# Designing a minibinder for a DUF4174 protein

The target is a DUF4174 domain-containing protein from Cyclobacteriaceae, and the sequence used here may be just one domain of it.

Target sequence: MNFLIPLLMVLSLDISQPKGLKDFRWEKRILLFFDCSEDSCVDFKEYESKISERKLLIVRFEGQNLVQNSEEIDLEKDSFLKVKNKEKGGSQWYLIGLDGGVKASGKQSEFDWDWIFRKIDSMPMRQSEIRIGVKN

The binder is a helical miniprotein of 88 residues.

Starting design: SEKNFEKFFKAVIKALKKGDPDLLETAAADALETADKKEEKVMKMVMKFVTNNREILKAAVKKMSKKELEKQRKEFLKIMRAAVKLIP

Predicted starting complex, target first:
């Protein structure tokens, strides 16, 4: 045990693999869509600056098919699909925080970009990022 | 920066013992605010490891004596210093 934690940290620097949900912990927030309208690319384009500023990865599925990935990162799809499978009935969108927790979810009719941005802005890490960004 | 790493370690141990994700996020925010770019990268790797192995690490930490925790702290600081040097 005493040496496994340090060794795992060093080994993580050298591994290049398709990224699953756990690989984004403390790197990206994730907005995950299931079976939503295809117009999200147009909405996504209008919000690119706000999305990038908040380190928000957009991932969209139709059925089990990955149809949108905002950062063109090679993704391990099963870990993302499991988010929907854990919830009875399921939601069409999930906001996943830096800690991997689902912070909000809902149907497509309930989705609102400005509300999502306000939700993210209420989080301690987002407030810290804003303070650090002011120093630039 | 060794002082920042020590504060970070203590906050992470506290958050693990309590099983409180909000404490962990606050610890991350506090530590990363004063970290340089290399330290930030290493701290995020640690946070990712901790978050992804939370239950195992919580169980291990709860069984550790004060002496064992002090040994882990010293090893943690040593590895953090080494890992920062490896960041290009």
């Amino acid at each position: 045990m005493n040496f496994l934690i340090p060794l795992l940290m060093v080994l993580s620097l050298d591994i290049s693999q398709p990224k699953g949900l756990k690989d984004f912990r403390w790197e990206k927030r994730i907005l995950l869509f299931f079976d939503c309208s295809e117009d999200s690319c147009v909405d996504f384009k209008e919000y690119e600056s706000k999305i990038s500023e908040r380190k928000l990865l957009i991932v969209r599925f139709e059925g089990q098919n990955l149809v949108q990935n905002s950062e063109e990162i090679d993704l391990e799809k099963d870990s993302f699909l499991k988010v929907k499978n854990k919830e009875k009935g399921g939601s069409q969108w999930y906001l996943i925080g830096l800690d991997g927790g689902v912070k909000a979810s809902g149907k497509q009719s309930e989705f609102d970009w400005d509300w999502i941005f306000r939700k993210i802005d209420s989080m301690p890490m987002r407030q810290s990022e804003i303070r650090i960004g002011v120093k630039n | 920066s060794e002082k920042n790493f020590e504060k970070f370690f203590k906050a992470v141990i506290k958050a693990l013992k309590k099983g409180d994700p909000d404490l962990l996020e606050t610890a991350a925010a506090d530590a990363l605010e004063t970290a340089d770019k290399k330290e930030e990268k290493v701290m995020k790797m640690v946070m990712k490891f901790v978050t992804n192995n939370r239950e195992i690490l919580k169980a291990a930490v709860k069984k550790m004596s004060k002496k064992e925790l002090e040994k882990q702290r010293k090893e943690f600081l040593k590895i953090m210093r080494a890992a920062v040097k490896l960041i290009p």

The site includes the target's stretch from K22 to E27, the nearby K55 and D99, and a C-terminal segment from M123 to I132. At the outset, binder helix 2 lies against target W26 and the C-terminal segment, while helix 3 runs along the K22 to E27 stretch. Nothing here is measured: every structure and every effect on binding is a prediction. Each mutant adds one substitution to the working design, meaning the best design so far, and is compared with it.

## Binder helices 3 and 4

The K44R mutant, set against the starting design, is predicted to be a stronger binder. The binder's K44, on helix 3, offers little beyond a positive charge close to the target's K55. Arginine keeps that like-charge pairing but adds a hydrogen bond to the backbone of target W26. Its longer reach and broad guanidinium group probably make the bond possible. K44R enters the working design.

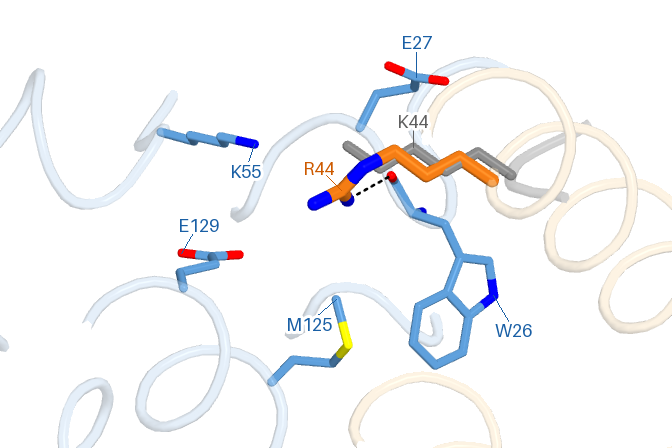
K44R with target W26, E27, K55, M125 and E129; in the close-ups the old side chain is gray, the new one orange and the target's residues blue. Each close-up shows one of several predicted models, with close polar atoms joined by dashes; the description keeps to bonds found in a majority of the models.

The I79A mutant is expected to bind on par with the working design. On helix 4, isoleucine rests against L4 and L8 in the target's hydrophobic N-terminal helix, and alanine reaches only L8. The contact with L4 seems to be worth little, and I79 stays.

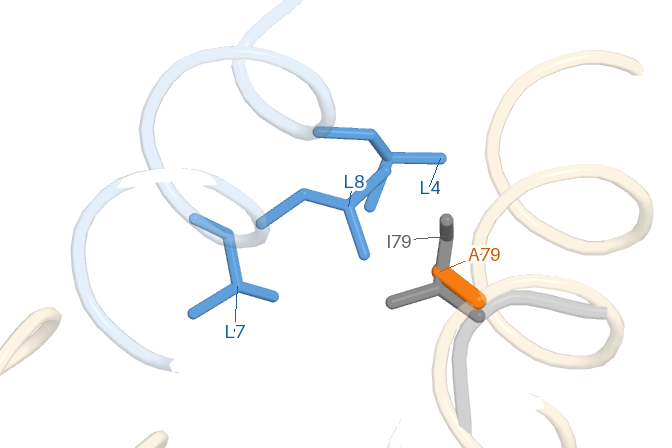
I79A beside target L4, L7 and L8.

Honestly, Q72M looks like a wash in the prediction. This helix 4 glutamine only grazes target F3, whereas methionine settles against both F3 and L4. A nonpolar side chain suits those neighbors, but the extra packing brings no evident return, so Q72 is retained.

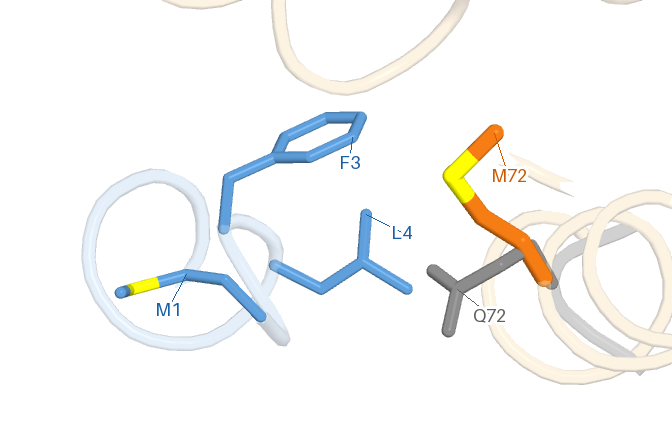
Q72M near target M1, F3 and L4.

## Helix 3 at the target's W26 loop

If R44E is introduced, binding is predicted to weaken sharply. On charge alone, a glutamate near target K55 should be welcome. Yet it makes only glancing contact with K55 and W26, and it cannot donate the hydrogen bond that arginine gives to the W26 backbone. The backbone of binder M47 also loses its bond to W26. Holding this loop appears to matter more than matching the nearby charge, and R44 remains.

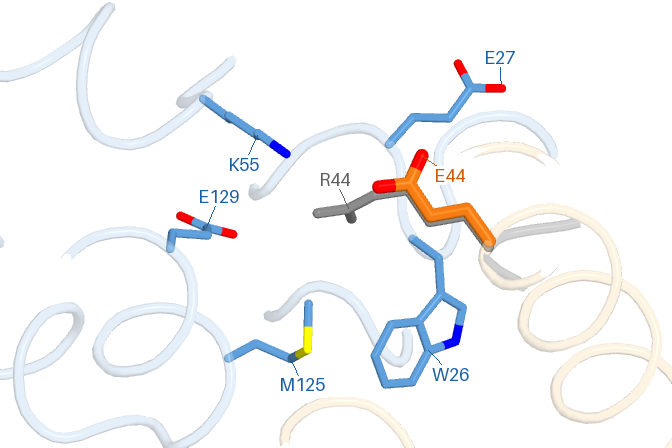
R44E among target W26, E27, K55, M125 and E129.

What T51Y does, basically, is cut predicted binding severely. The binder's threonine, on helix 3, nestles against target R25 and hydrogen-bonds to W26. With tyrosine, the binder cannot be placed on the target with any confidence, so there are no new contacts to interpret. A large ring plausibly has no room where a small hydroxyl side chain fits. T51 is kept.

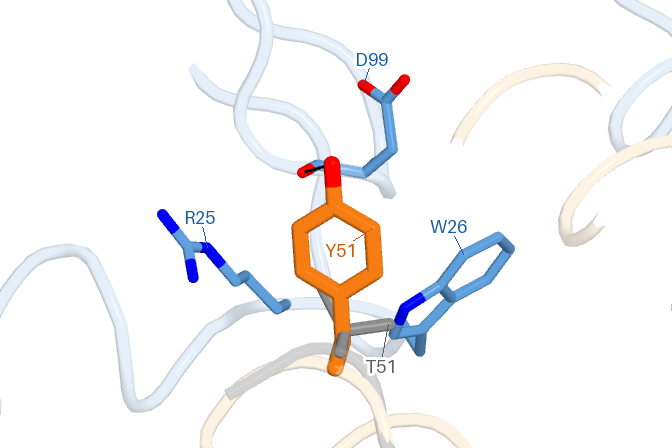
T51Y with target R25, W26 and D99.

For M47E, the affinity forecast is a steep decline from the working design. This helix 3 methionine lies against target W26 and also bonds to it through its backbone. The mutant again yields no trustworthy arrangement of the complex. Glutamate has the same backbone, so the likelier trouble is trading a flexible, greasy side chain for a charge against the indole ring. Methionine stays.

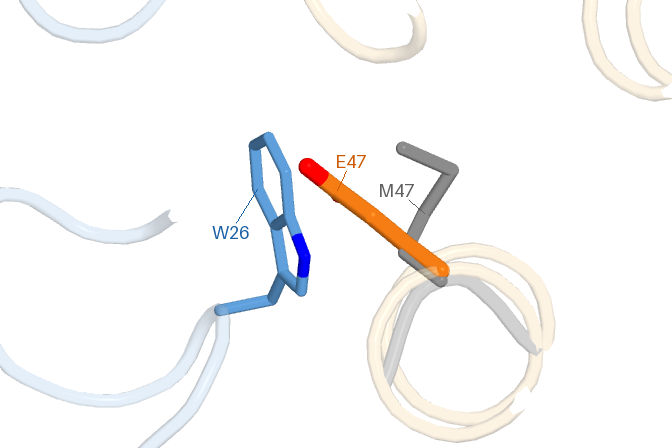
M47E beside target W26, with the mutant laid onto the earlier design's pose.

The R44I mutant, compared with the working design, is modelled as a weaker binder. Isoleucine removes the like charge near target K55 and packs against W26, but gives up the bond to its backbone. Farther along the helix, binder N52 loses its bond to the backbone of target K22. The drop is smaller than with glutamate, perhaps because packing partly compensates. Arginine, which is retained, is the only residue tried here that bonds to the W26 backbone.

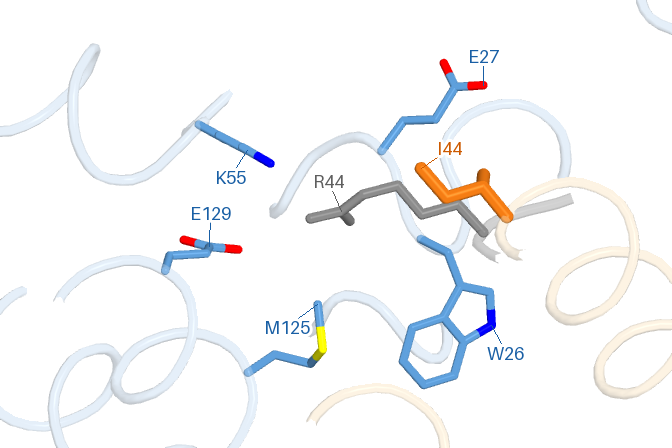
R44I among target W26, E27, K55, M125 and E129.

The T51F mutant is expected to bind far more weakly than the working design. Phenylalanine has no hydroxyl to reproduce threonine's bond to target W26, and as with tyrosine, no reliable placement emerges. Since both rings fare so badly, with or without a hydroxyl, bulk beside target R25 and W26 is the simplest shared explanation. T51 remains.

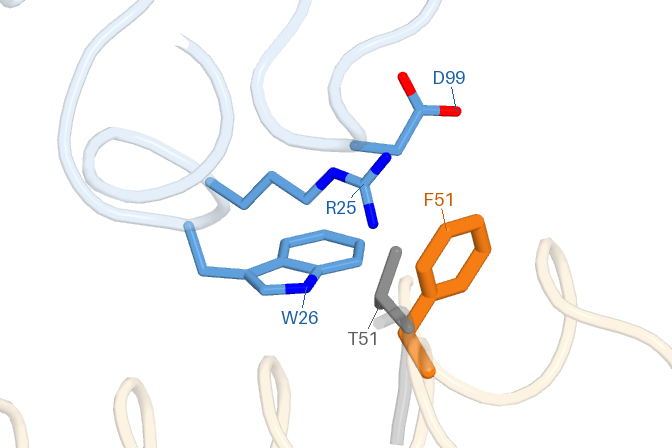
T51F with target R25, W26 and D99.

## The target's N-terminal segment

In the model, L57N looks like no real change. Leucine on helix 3 touches target F3, and asparagine does too, with binder V61 now joining in. That a polar residue can stand in for leucine suggests this contact asks little of the side chain. The working design keeps L57.

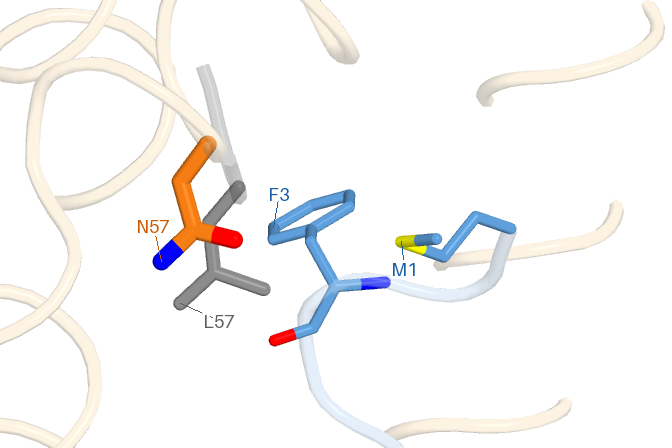
L57N near target M1 and F3.

With M45R in the binder, predicted binding stays about the same. The helix 3 methionine leans on target L11. Arginine preserves that contact, hydrogen-bonds to the L11 backbone and forms a salt bridge with target D14, while binder V46 also comes against L11. The added contacts bring no clear gain, possibly because polar groups here are about as well satisfied by water. M45R is not carried forward.

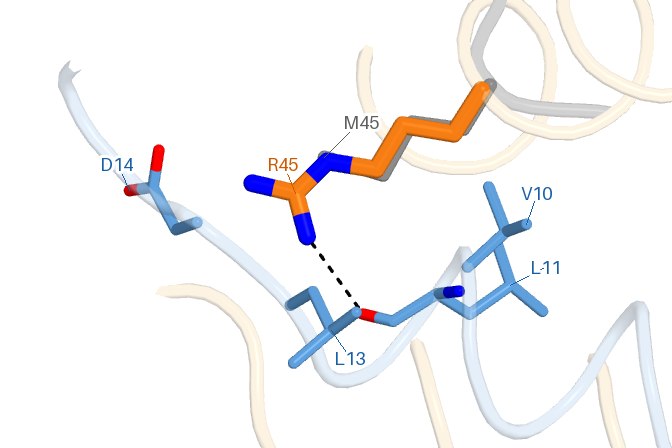
M45R with target V10, L11, L13 and D14.

## Helix 2 and helix 3 across the site

The predicted effect of E25S is to reduce binding. The binder's E25, on helix 2, lies across target W26, P124 and M125 and hydrogen-bonds to the M125 backbone, at the price of sitting near the like charge of target D99. Serine escapes that charge but keeps only the W26 contact. Binder A29 also comes away from P124 and M125, although E33 picks up target I132. Glutamate's reach seems worth the repulsion, and it stays.

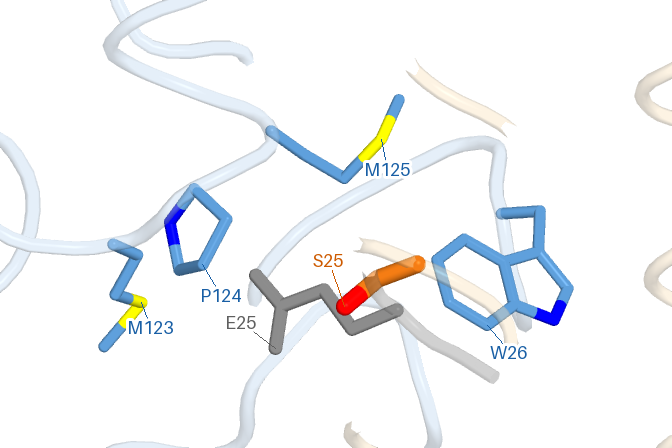
E25S with target W26, M123, P124 and M125.

For A28V, the affinity forecast is an improvement over the working design. Alanine and valine at this helix 2 position both pack against target W26, and the larger, branched side chain may fit the ring more snugly. Elsewhere, binder Q72 gains a bond to the backbone of target M1, while the backbones of binder A29 and M47 lose their bonds to target S128 and W26, respectively. These mixed changes do not by themselves explain the gain. A28V joins K44R in the working design.

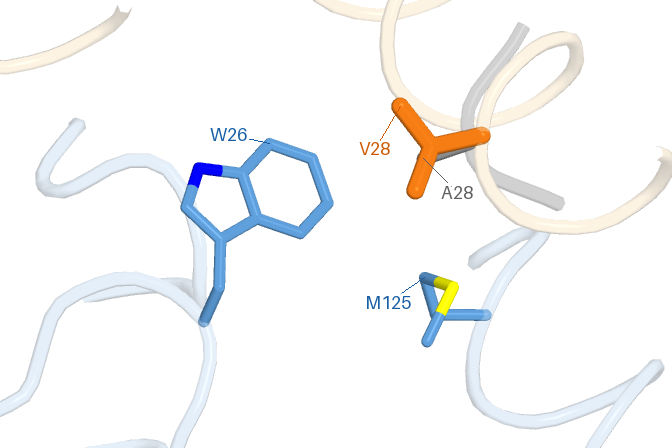
A28V beside target W26 and M125.

Set against this updated working design, N52E is predicted to be a much weaker binder. The helix 3 asparagine touches target K22 and hydrogen-bonds to its backbone. Glutamate stays in contact and makes a salt bridge with K22, but the backbone bond is lost, as is the packing of binder K48 on target D23. Contacts gained by binder V28, A29 and M47 do not make up for it. The amide can donate a hydrogen bond where a carboxylate cannot, which probably explains the preference. N52 is kept.

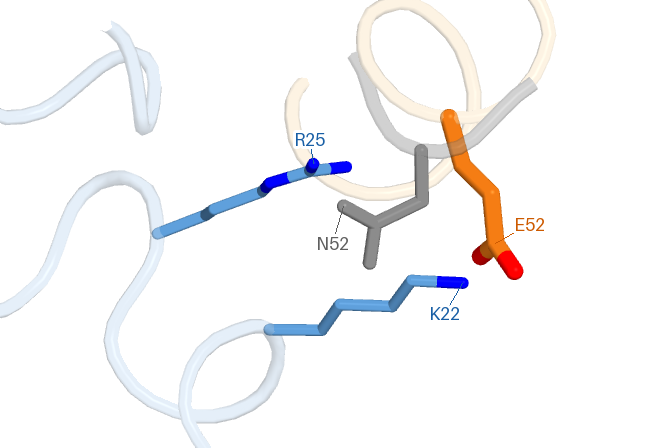
N52E with target K22 and R25.

The F49M mutant should, by prediction, bind about as well as the working design. Phenylalanine on helix 3 covers target P6, L7 and V10, and methionine keeps P6 and V10 while letting go of L7. This hydrophobic patch appears to accept either shape, and F49 stays.

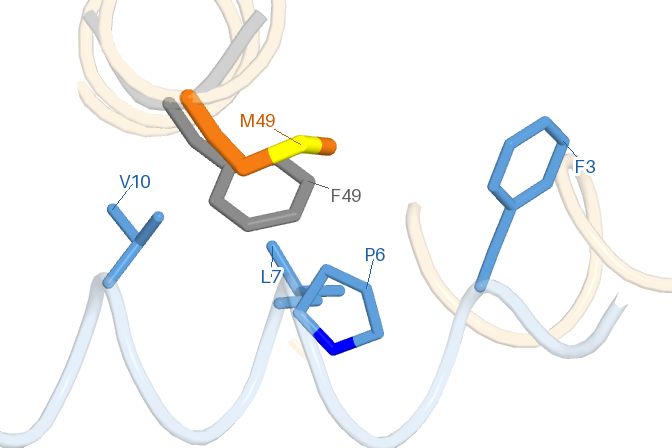
F49M against target F3, P6, L7 and V10.

Frankly, E25D looks like a big step backward in the model. Aspartate is just one methylene shorter, yet it loses the packing on target W26, P124 and M125 along with the bond to the M125 backbone. The like charge near target D99 remains, and binder Q72 loses its bond to target M1. Aspartate thus seems to keep glutamate's cost without its benefits, which would explain a larger drop than with neutral serine. E25 is retained.

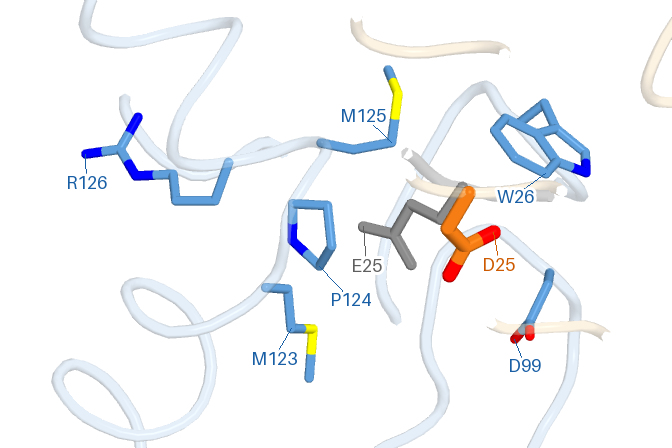
E25D with target W26, D99, M123, P124, M125 and R126.

If K48H is introduced, binding is expected to fall steeply. The helix 3 lysine stretches along target R25 and D23 and hydrogen-bonds to the D23 backbone. Histidine still touches R25, but leaves D23 and bonds to the backbone of target K22 instead. That bond is apparently no substitute, perhaps because a shorter, mostly neutral ring cannot span the site as lysine does. K48 stays.

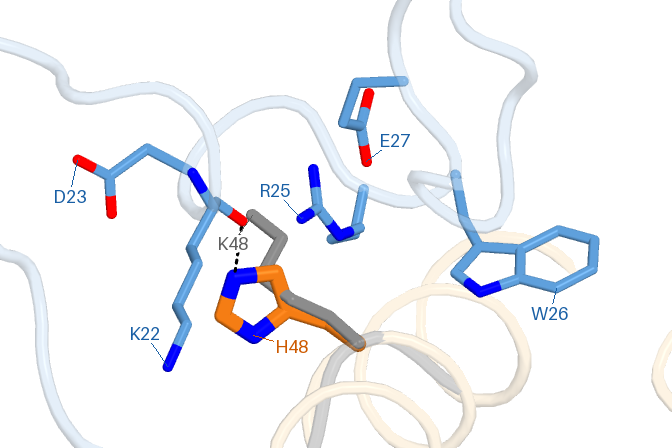
K48H with target K22, D23, R25, W26 and E27.

What K48I does, in the prediction, is greatly reduce binding. Isoleucine keeps only the packing on target R25, and binder N52 loses its bond to the K22 backbone, though binder V28 and M47 gain contacts with target M125 and W26. Both replacements for lysine keep R25 and abandon D23, which points to the reach to D23 as the important feature. Lysine is retained.

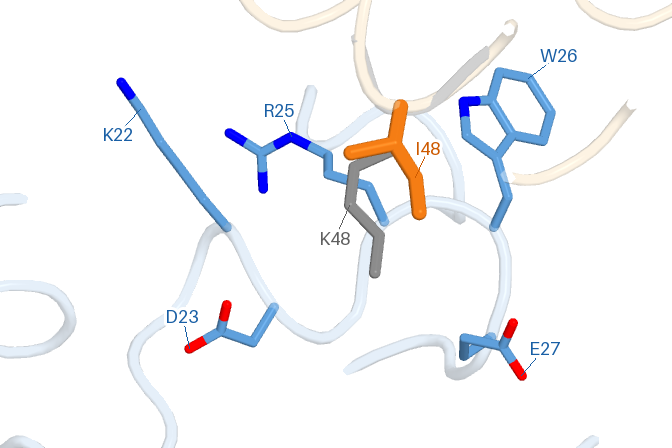
K48I with target K22, D23, R25, W26 and E27.

## Helix 2 at the target's C-terminal helix

For L32H, the computed affinity shows a large decline from the working design. Leucine makes a simple hydrophobic contact with target M125. Histidine touches M125, E129 and I132 and hydrogen-bonds to S128, and the backbones of binder A29 and M47 regain their bonds. However, binder R44 now merely packs on target W26, without its backbone bond, and Q72 loses its bond to target M1. The polar ring may suit M125 poorly and shift the binder away from better contacts. L32 stays.

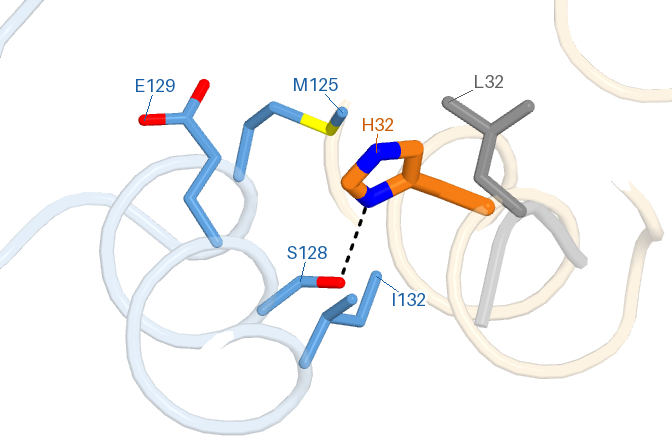
L32H with target M125, S128, E129 and I132.

The A29H mutant, set against the working design, is predicted to be a far weaker binder. Alanine sits against target M125, whereas histidine packs on P124 and hydrogen-bonds to S128. Binder V28 loses target W26, and binder E33 loses its salt bridge with target R131. Binder D22 and E40 also end up near the like charges of target D99 and E129, respectively. The ring probably needs more room than is available and displaces helix 2. A29 is kept.

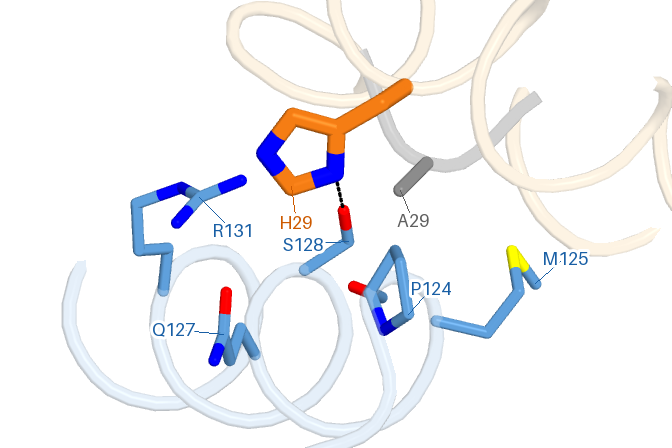
A29H with target P124, M125, Q127, S128 and R131.

## What this target wants from a binder

The best design overall carries K44R and A28V. It is predicted to bind far better than the starting design, and its interface is modelled with confidence.

Final design: SEKNFEKFFKAVIKALKKGDPDLLETAVADALETADKKEEKVMRMVMKFVTNNREILKAAVKKMSKKELEKQRKEFLKIMRAAVKLIP

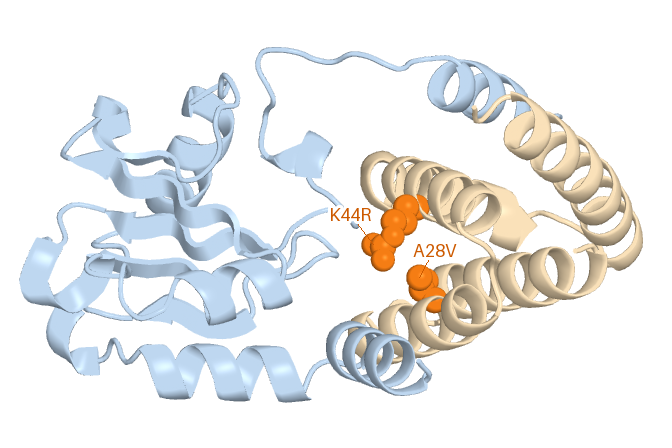
The whole final complex, with the target pale blue, the binder pale orange and the side chains that differ from the start shown as orange spheres.

The predictions favor a binder that surrounds target W26 and bonds to the target's backbone on both sides of the site. On helix 3, that means arginine at 44 for the W26 backbone, lysine at 48 for D23 and asparagine at 52 for K22. Nonpolar M47 and the small hydroxyl side chain of T51 hold W26 itself. On helix 2, they favor a full-length glutamate at 25 to reach the M125 backbone, valine at 28 against W26, and a small alanine at 29 and a hydrophobic leucine at 32 against M125.

They disfavor aromatic rings at binder position 51, histidine at 29 or 32, shorter side chains at 25 or 48, isoleucine at 44, and glutamate at 44, 47 or 52. Pairing charges is not worth losing a bond to the target's backbone in these models, and extra contacts are no guarantee of a gain. Binder positions 45, 49, 57, 72 and 79, which face the target's N-terminal segment, each accept the substitution tried with little predicted change, so the predictions favor putting the care into the contacts around target K22 to W26 and M125.